Side-chain changes in a minibinder against a bacterial acyl-CoA thioesterase

A tryptophan in one of the target's loops is the most distinctive residue of this site on a bacterial acyl-CoA thioesterase. The site also includes several arginines and a β-strand open to backbone pairing, and the binder set against it is 63 residues long. All structures and outcomes here are computed predictions, and none has been measured in a laboratory.

Target sequence: MKVTLPITVVAFETDYGGVVSNTRYLEYIERGRYALLHQAGLWVEKTWQEIGVQPVVRQVQVDYLGFARHEEQLELTVDVAELRGARGVLSYELKRLSDGAVLMRAQQTIAFLNTQWRPVRVPEKFLTALTS

Starting binder sequence: HFIPYRVVTQPSGPAWEKLDEMIDKLDREESVEGEGPDADAEFKELYLNGKLPYAVTVEIWPQ

Modelled complex:
């Protein structure tokens, strides 16, 4: 499963020099993850209420490859790299549209916790929604 | 030129280690039933309070 999120860099995302701070790339990653989930019909609070499982980000790797500047048009691509057993991996790529430059790549590893805060195998609802 | 670098934020400490052991057992299709109630309580408390420990590694690599 894959989603693409367009991003326009706005002023509050930049520092004094008009360049996006690297912590904002982490915020883009989170927006992209929710866009992927929502496209699949998975809403965090609703899924928690219905099946008693929530995804938890366990590990993040971010490759910072270039700058983004105020009012640049970016494209964040989010992909399910792996979803099996008791874990998932999401992959991210942030690209500037004007020149095709890749500004960031990232991976997140995901664990799934139940109402007793114990890990579980990936629920069928997630497998069906994200691997089709 | 921008100098590329990698940041890895990964689990650290005993609460994560116990959780990761259960995750590994689930991947091997082993039961985790009845394991570590103290570990479960510790993980929950740290998670709800935003205090889960992580290690951060920064790697700079040449272009």
């Amino acid at each position: 499963m894959k989603v693409t999120l367009p991003i326009t860099v706005v002023a509050f995302e930049t520092d004094y020099g008009g360049v996006v701070s690297n912590t904002r790339y982490l915020e883009y990653i989170e927006r992209g993850r929710y866009a992927l989930l929502h496209q699949a019909g998975l809403w965090v609070e609703k899924t928690w209420q219905e099946i008693g499982v929530q995804p938890v980000v366990r590990q993040v790797q971010v490759d910072y490859l270039g700058f983004a500047r105020h009012e640049e048009q970016l494209e964040l691509t989010v992909d399910v790299a792996e979803l099996r057993g008791a874990r998932g991996v999401l992959s991210y790529e942030l690209k500037r549209l004007s020149d095709g430059a890749v500004l960031m790549r990232a991976q997140q590893t995901i664990a799934f916790l139940n109402t007793q805060w114990r890990p579980v195998r990936v629920p069928e609802k997630f497998l069906t929604a994200l691997t089709s | 030129h921008f100098i590329p670098y990698r940041v890895v934020t990964q689990p650290s400490g005993p609460a994560w280690e116990k959780l990761d052991e259960m995750i590994d057992k689930l991947d091997r299709e082993e039961s985790v039933e009845g394991e570590g109630p103290d570990a479960d309580a510790e993980f929950k408390e740290l998670y709800l309070n935003g205090k889960l420990p992580y290690a951060v590694t920064v790697e700079i690599w040449p272009q």

At the start, the binder's first strand pairs through Tyr5, Val7 and Thr9 with the backbone of target Tyr64, Val62 and Val60. Its first helix lies across target Pro119 and presents acidic side chains to Arg58 and Arg87, while its second helix gathers around the tryptophan, Trp117. Each variant is made from the best design so far, called the parent, and is judged against it.

Asp24→Glu/Trp61→Leu is predicted to be advantageous. In the first helix, Asp24 forms a salt bridge with target Arg87, which the longer glutamate only grazes. In a loop near the binder's C-terminus, Trp61 rests on target Asp63 and Leu65, whereas leucine reaches only Asp63, and binder Arg6 now lies against that aspartate too. The smaller side chain may let Arg6 settle, but the contacts do not clearly explain the gain, and neither change can be credited alone. Both are carried forward.

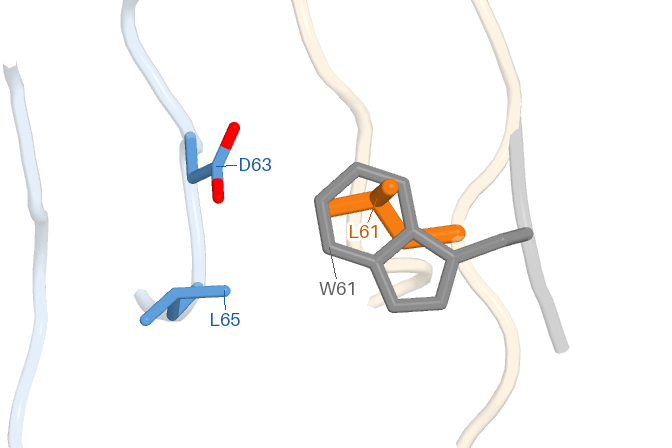
Trp61→Leu beside target Asp63 and Leu65, with the old side chain in gray, the new one in orange and target residues in blue. Each close-up shows one of several predicted models, with close polar atoms joined by dashes; the text counts only contacts that most of the models share.

Tyr5→His, in the first strand, is predicted to be tolerated, and the parent stays as it is. Histidine keeps both the backbone hydrogen bond and the side-chain contact with target Tyr64. Strand pairing runs through the main chain, which probably explains why a smaller ring serves about as well.

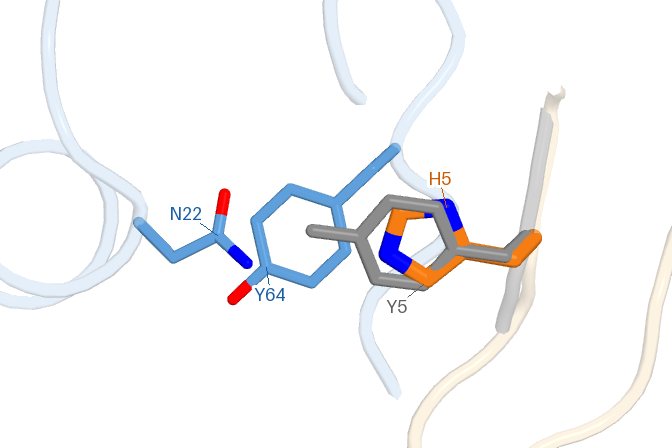
Tyr5→His with target Asn22 and Tyr64.

The prediction for Leu26→His/Lys44→Gln is little change, so the pair is tolerated but not kept. In the first helix, histidine covers target Ala86, Pro119, Val120 and Arg121 as leucine does, although Arg121 loses its hydrogen bond to this residue's backbone and its salt bridge with binder Glu29. Binder Leu19 also leaves target Pro119. In the second helix, glutamine takes over lysine's contact with target Trp117, suggesting that a positive charge is unnecessary there.

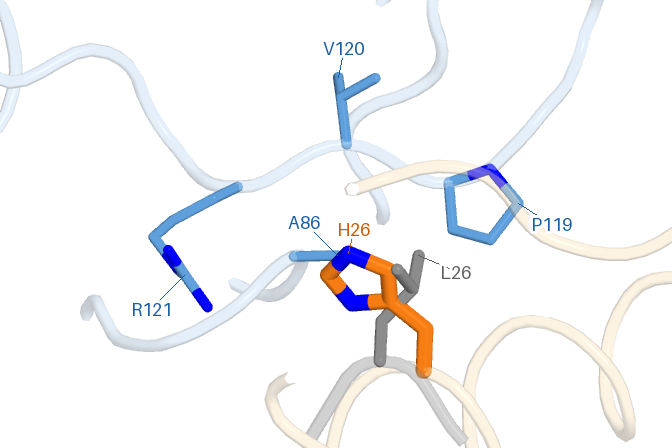
Leu26→His among target Ala86, Pro119, Val120 and Arg121.

Ile23→Leu/Lys44→Asp is predicted to be damaging and is dropped. Leucine keeps the first-helix contact with target Pro119 and adds Arg58 and Ala111, so a wider footprint is no guarantee of a better design. Aspartate still touches target Trp117, while the salt bridge from binder Glu29 to target Arg121 is lost. A short carboxylate may be a poorer neighbour for an indole ring than lysine or glutamine, and aspartate is less suited to helices, but the two changes are not separated.

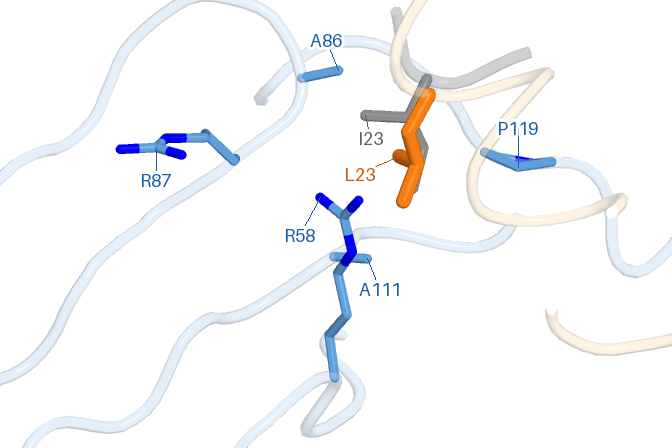
Ile23→Leu with target Arg58, Ala86, Arg87, Ala111 and Pro119.

Val8→Thr/Tyr47→Phe comes out as tolerated in the prediction, leaving the parent in place. On the strand, valine lies against target Gln59 and Gln61, while threonine only brushes these and Val60. In the second helix, phenylalanine keeps tyrosine's contacts with target Val56 and Trp117, so the ring appears to matter more than its hydroxyl.

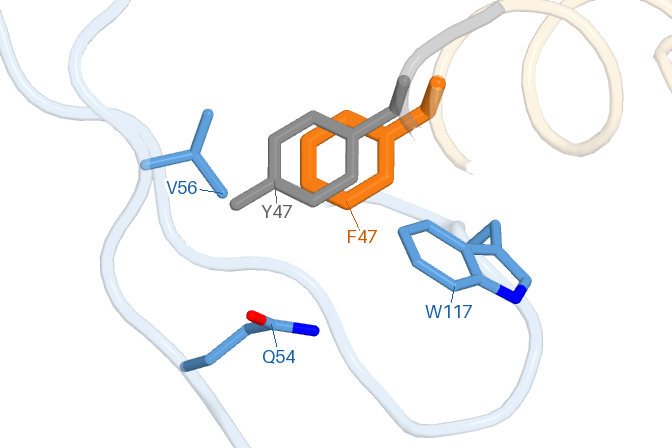
Tyr47→Phe near target Gln54, Val56 and Trp117.

Gln10→Glu/Lys44→Arg is predicted to be tolerated, with no gain to carry forward. Strand position 10 still meets target Gln59, and position 44 still meets target Trp117. Glutamate preserves glutamine's shape, and arginine resembles lysine in being long and positive, which plausibly accounts for the even result.

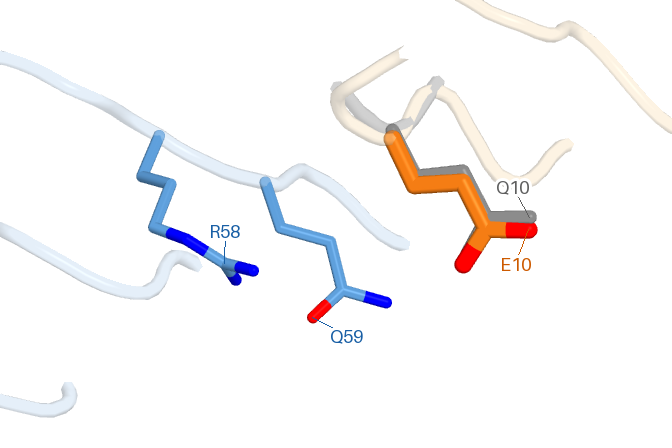
Gln10→Glu beside target Arg58 and Gln59.

Asp40→Val, in the second helix, is predicted to be advantageous and joins the parent. Aspartate touches target Arg118 and forms a salt bridge with it. Valine gives up the charge pairing but stays against Arg118 and also reaches Trp117. Elsewhere, binder Leu19 leaves target Leu113, and binder Glu29 loses its bridge to target Arg121. The likely lesson is that nonpolar cover for the tryptophan and the arginine's hydrocarbon stem is worth more here than a salt bridge that must compete with water.

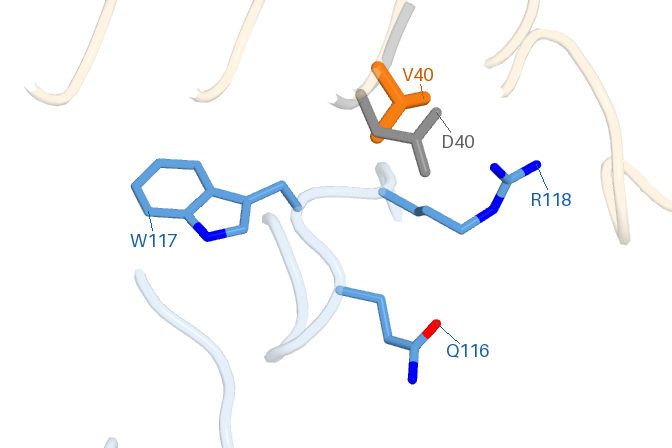
Asp40→Val with target Gln116, Trp117 and Arg118.

For Tyr5→Phe the prediction is a tolerated change, and tyrosine is retained. Removing the hydroxyl removes a hydrogen bond to target Asn22, while the backbone pairing and ring contact with Tyr64 survive. Taken with the histidine variant, this suggests that the Tyr64 contacts are the main job of position 5.

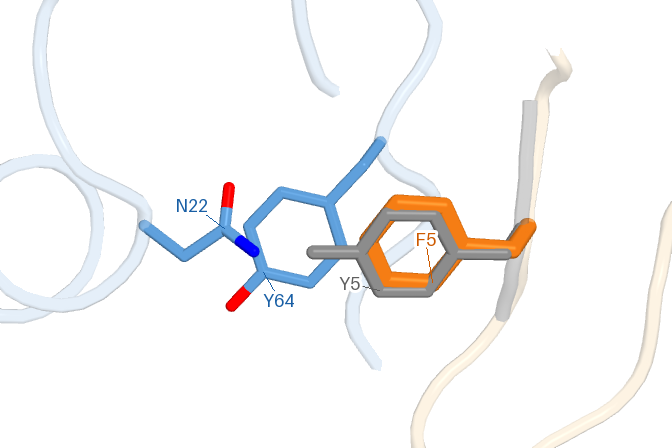
Tyr5→Phe beside target Asn22 and Tyr64.

Arg6→Met/Tyr47→Val is predicted to be severely damaging, and neither change is kept. On the strand, arginine lies along target Gln61 and Asp63 and pairs its charge with the latter, whereas neutral methionine touches only Gln61. In the second helix, valine still meets target Trp117 but falls short of Val56, which tyrosine reaches. A new salt bridge from binder Glu24 to target Arg87 does not compensate. Either the lost charge pair or the lost ring could be responsible, and both may contribute.

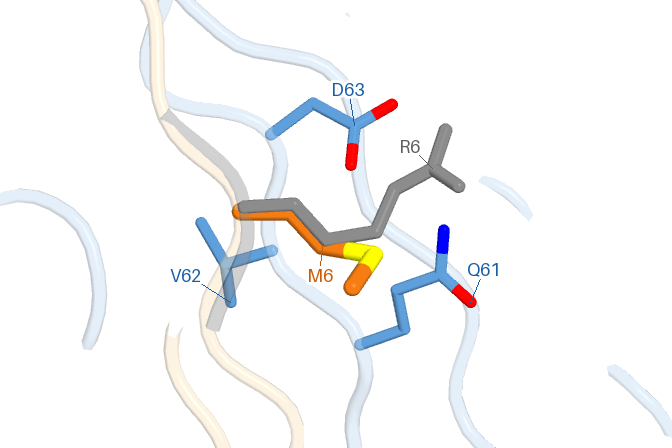
Arg6→Met across from target Gln61, Val62 and Asp63.

Leu26→Lys is predicted to be tolerated and does not displace the parent. Lysine keeps the contacts with target Ala86, Pro119, Val120 and Arg121, including the backbone hydrogen bond, presumably because its methylene chain can stand in for leucine. Shifts elsewhere seem to balance. Binder Gln10 gains a hydrogen bond to target Gln59, and binder Leu19 and Ile23 reach target Leu113 and Arg58, respectively. Meanwhile, target Arg118 loses its backbone hydrogen bond from binder Val32 and its contact with Val40, and binder Phe43 leaves target Leu113.

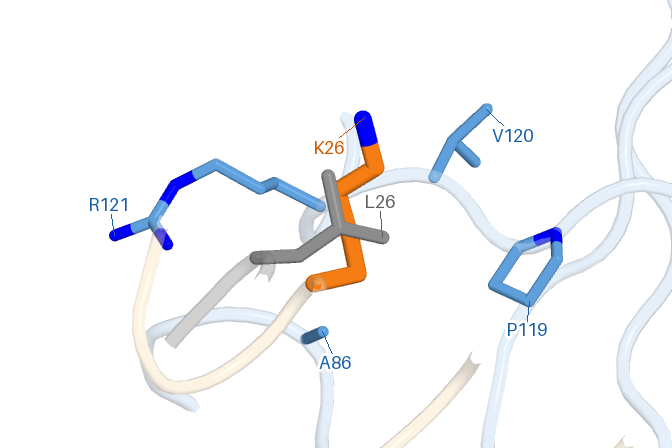
Leu26→Lys among target Ala86, Pro119, Val120 and Arg121.

Arg6→Trp is predicted to be damaging, so arginine stays. Tryptophan leans on target Asp63 but cannot form the salt bridge, and the contact with Gln61 disappears. Because this change stands alone, it shows that position 6 matters in its own right. Both replacements tried here lack a positive charge, which points to the pairing with Asp63 as a probable reason.

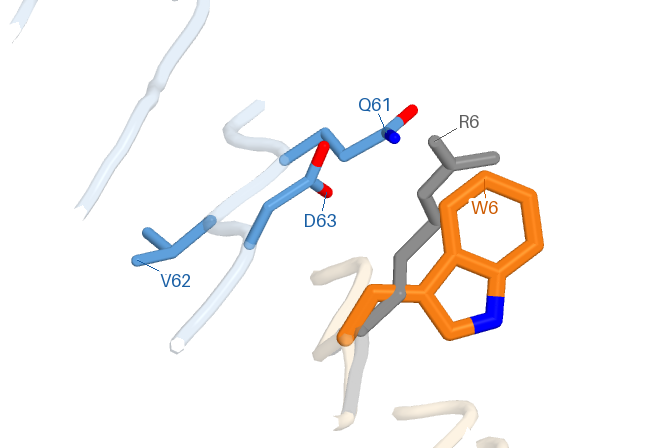
Arg6→Trp with target Gln61, Val62 and Asp63.

In the binder loop between the helices, Glu33→Asp is predicted to be tolerated and is not adopted. Either acid makes only glancing contact with target Arg118, so shortening the side chain seems to put little at stake.

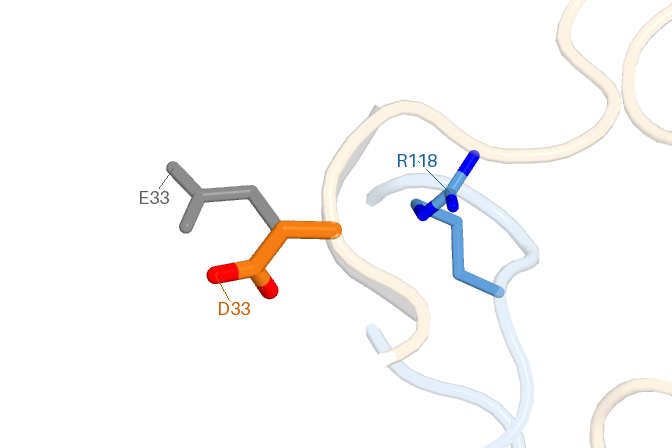
Glu33→Asp near target Arg118.

With Leu48→Ile, in the second helix, the design is predicted to stay about level, and the parent keeps leucine. Both isomers sit against target Trp117, which apparently tolerates either branching pattern at this position.

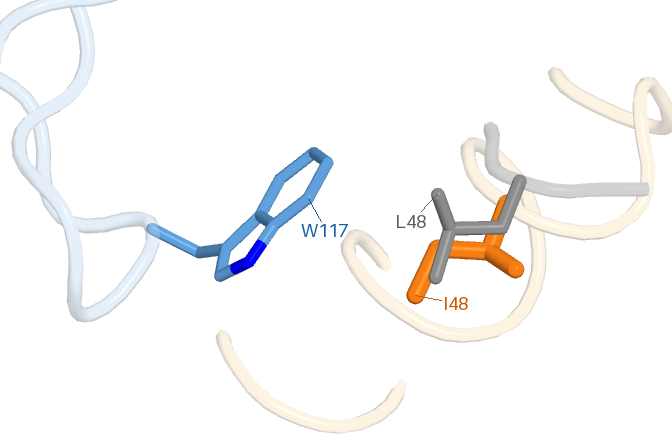
Leu48→Ile beside target Trp117.

Val8→Thr, now made alone, is predicted to be advantageous and is carried forward. Valine touches target Gln59 and Gln61, while threonine keeps only Gln59. Nearby, binder Gln10 gains a hydrogen bond to Gln59. In the binder's first helix, Leu19 reaches target Leu113 and Ile23 reaches target Arg58, although Leu26 no longer rests against target Ala86 and Arg121. Threonine retains the β-branching that suits a strand and may fit better among polar glutamines. It brought no gain alongside Tyr47→Phe in an earlier parent, so the benefit may depend on context or arise indirectly.

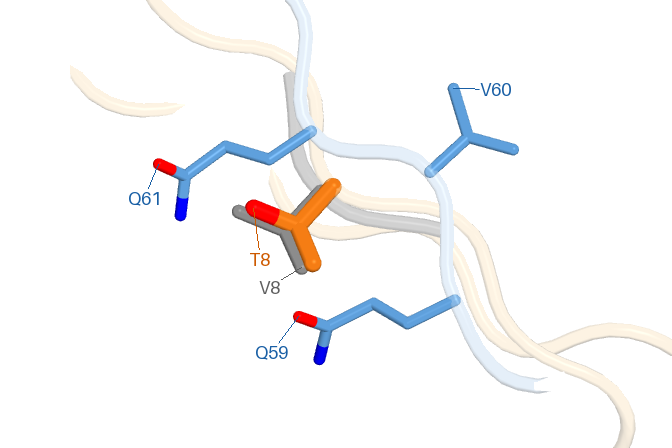
Val8→Thr across from target Gln59, Val60 and Gln61.

Glu29→Asn, in the loop after the first helix, is predicted to be tolerated, and the parent is unchanged. Both side chains merely skim target Arg121, and binder Leu19 picks up a contact with target Pro119. The glutamate forms no salt bridge in this parent, which may be why its charge is dispensable.

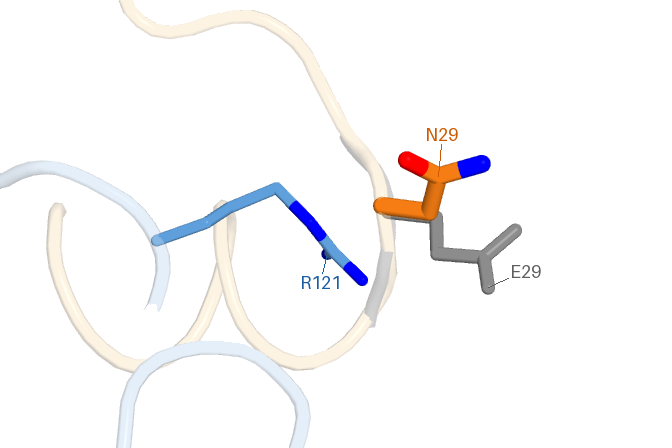
Glu29→Asn near target Arg121.

Phe2→Lys, in the binder's N-terminal loop, is predicted to be tolerated but is not taken up. Phenylalanine spreads over target Tyr64, Leu65, Gly66 and Phe67, whereas lysine scarcely reaches Phe67. The contacts do not explain why so large a loss costs so little.

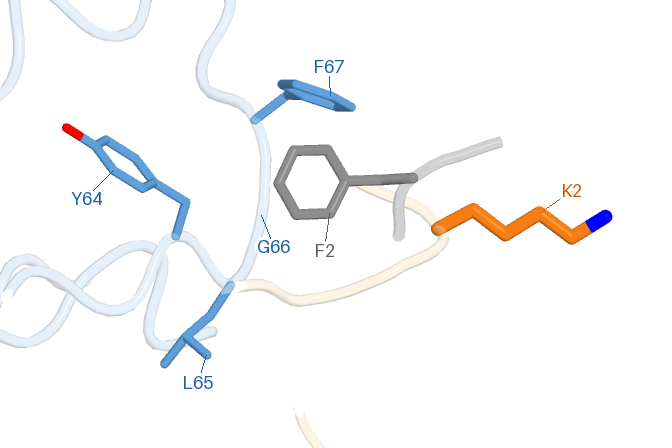
Phe2→Lys with target Tyr64, Leu65, Gly66 and Phe67.

The best design overall carries Val8→Thr/Asp24→Glu/Asp40→Val/Trp61→Leu. It is predicted to be far better than the start, and its interface is modelled with confidence.

Final binder sequence: HFIPYRVTTQPSGPAWEKLDEMIEKLDREESVEGEGPDAVAEFKELYLNGKLPYAVTVEILPQ

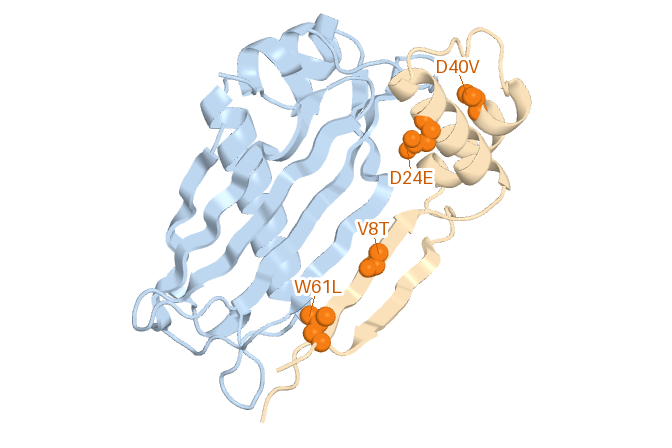
The whole final complex, with the target in pale blue, the binder in pale orange and the side chains that differ from the start as orange spheres.

The predictions favor a binder that pairs a strand with target Val60, Val62 and Tyr64 and surrounds target Trp117 with largely nonpolar surface. On the binder's strand, they favor arginine at position 6 opposite target Asp63 and, in the final context, threonine at 8, while tyrosine, phenylalanine or histidine will serve at 5. Around the tryptophan, they favor valine over aspartate at binder position 40, and they accept either tyrosine or phenylalanine at 47, leucine or isoleucine at 48, and lysine, arginine or glutamine at 44. Binder Phe43 belongs to the same cluster but is untested.

In the final model, the binder's first helix covers target Pro119 with Met22, Ile23 and Leu26, and pairs Asp20 and Glu24 with target Arg58. Glu24 and Leu61 are supported only as a pair, and binder positions 2, 10, 26, 29 and 33 accept the substitutions tried. The clearest thing to avoid is giving up Arg6 for an uncharged residue. Valine at 47, and aspartate at 44 with leucine at 23, also call for caution, though their predicted harm is seen only in combined changes.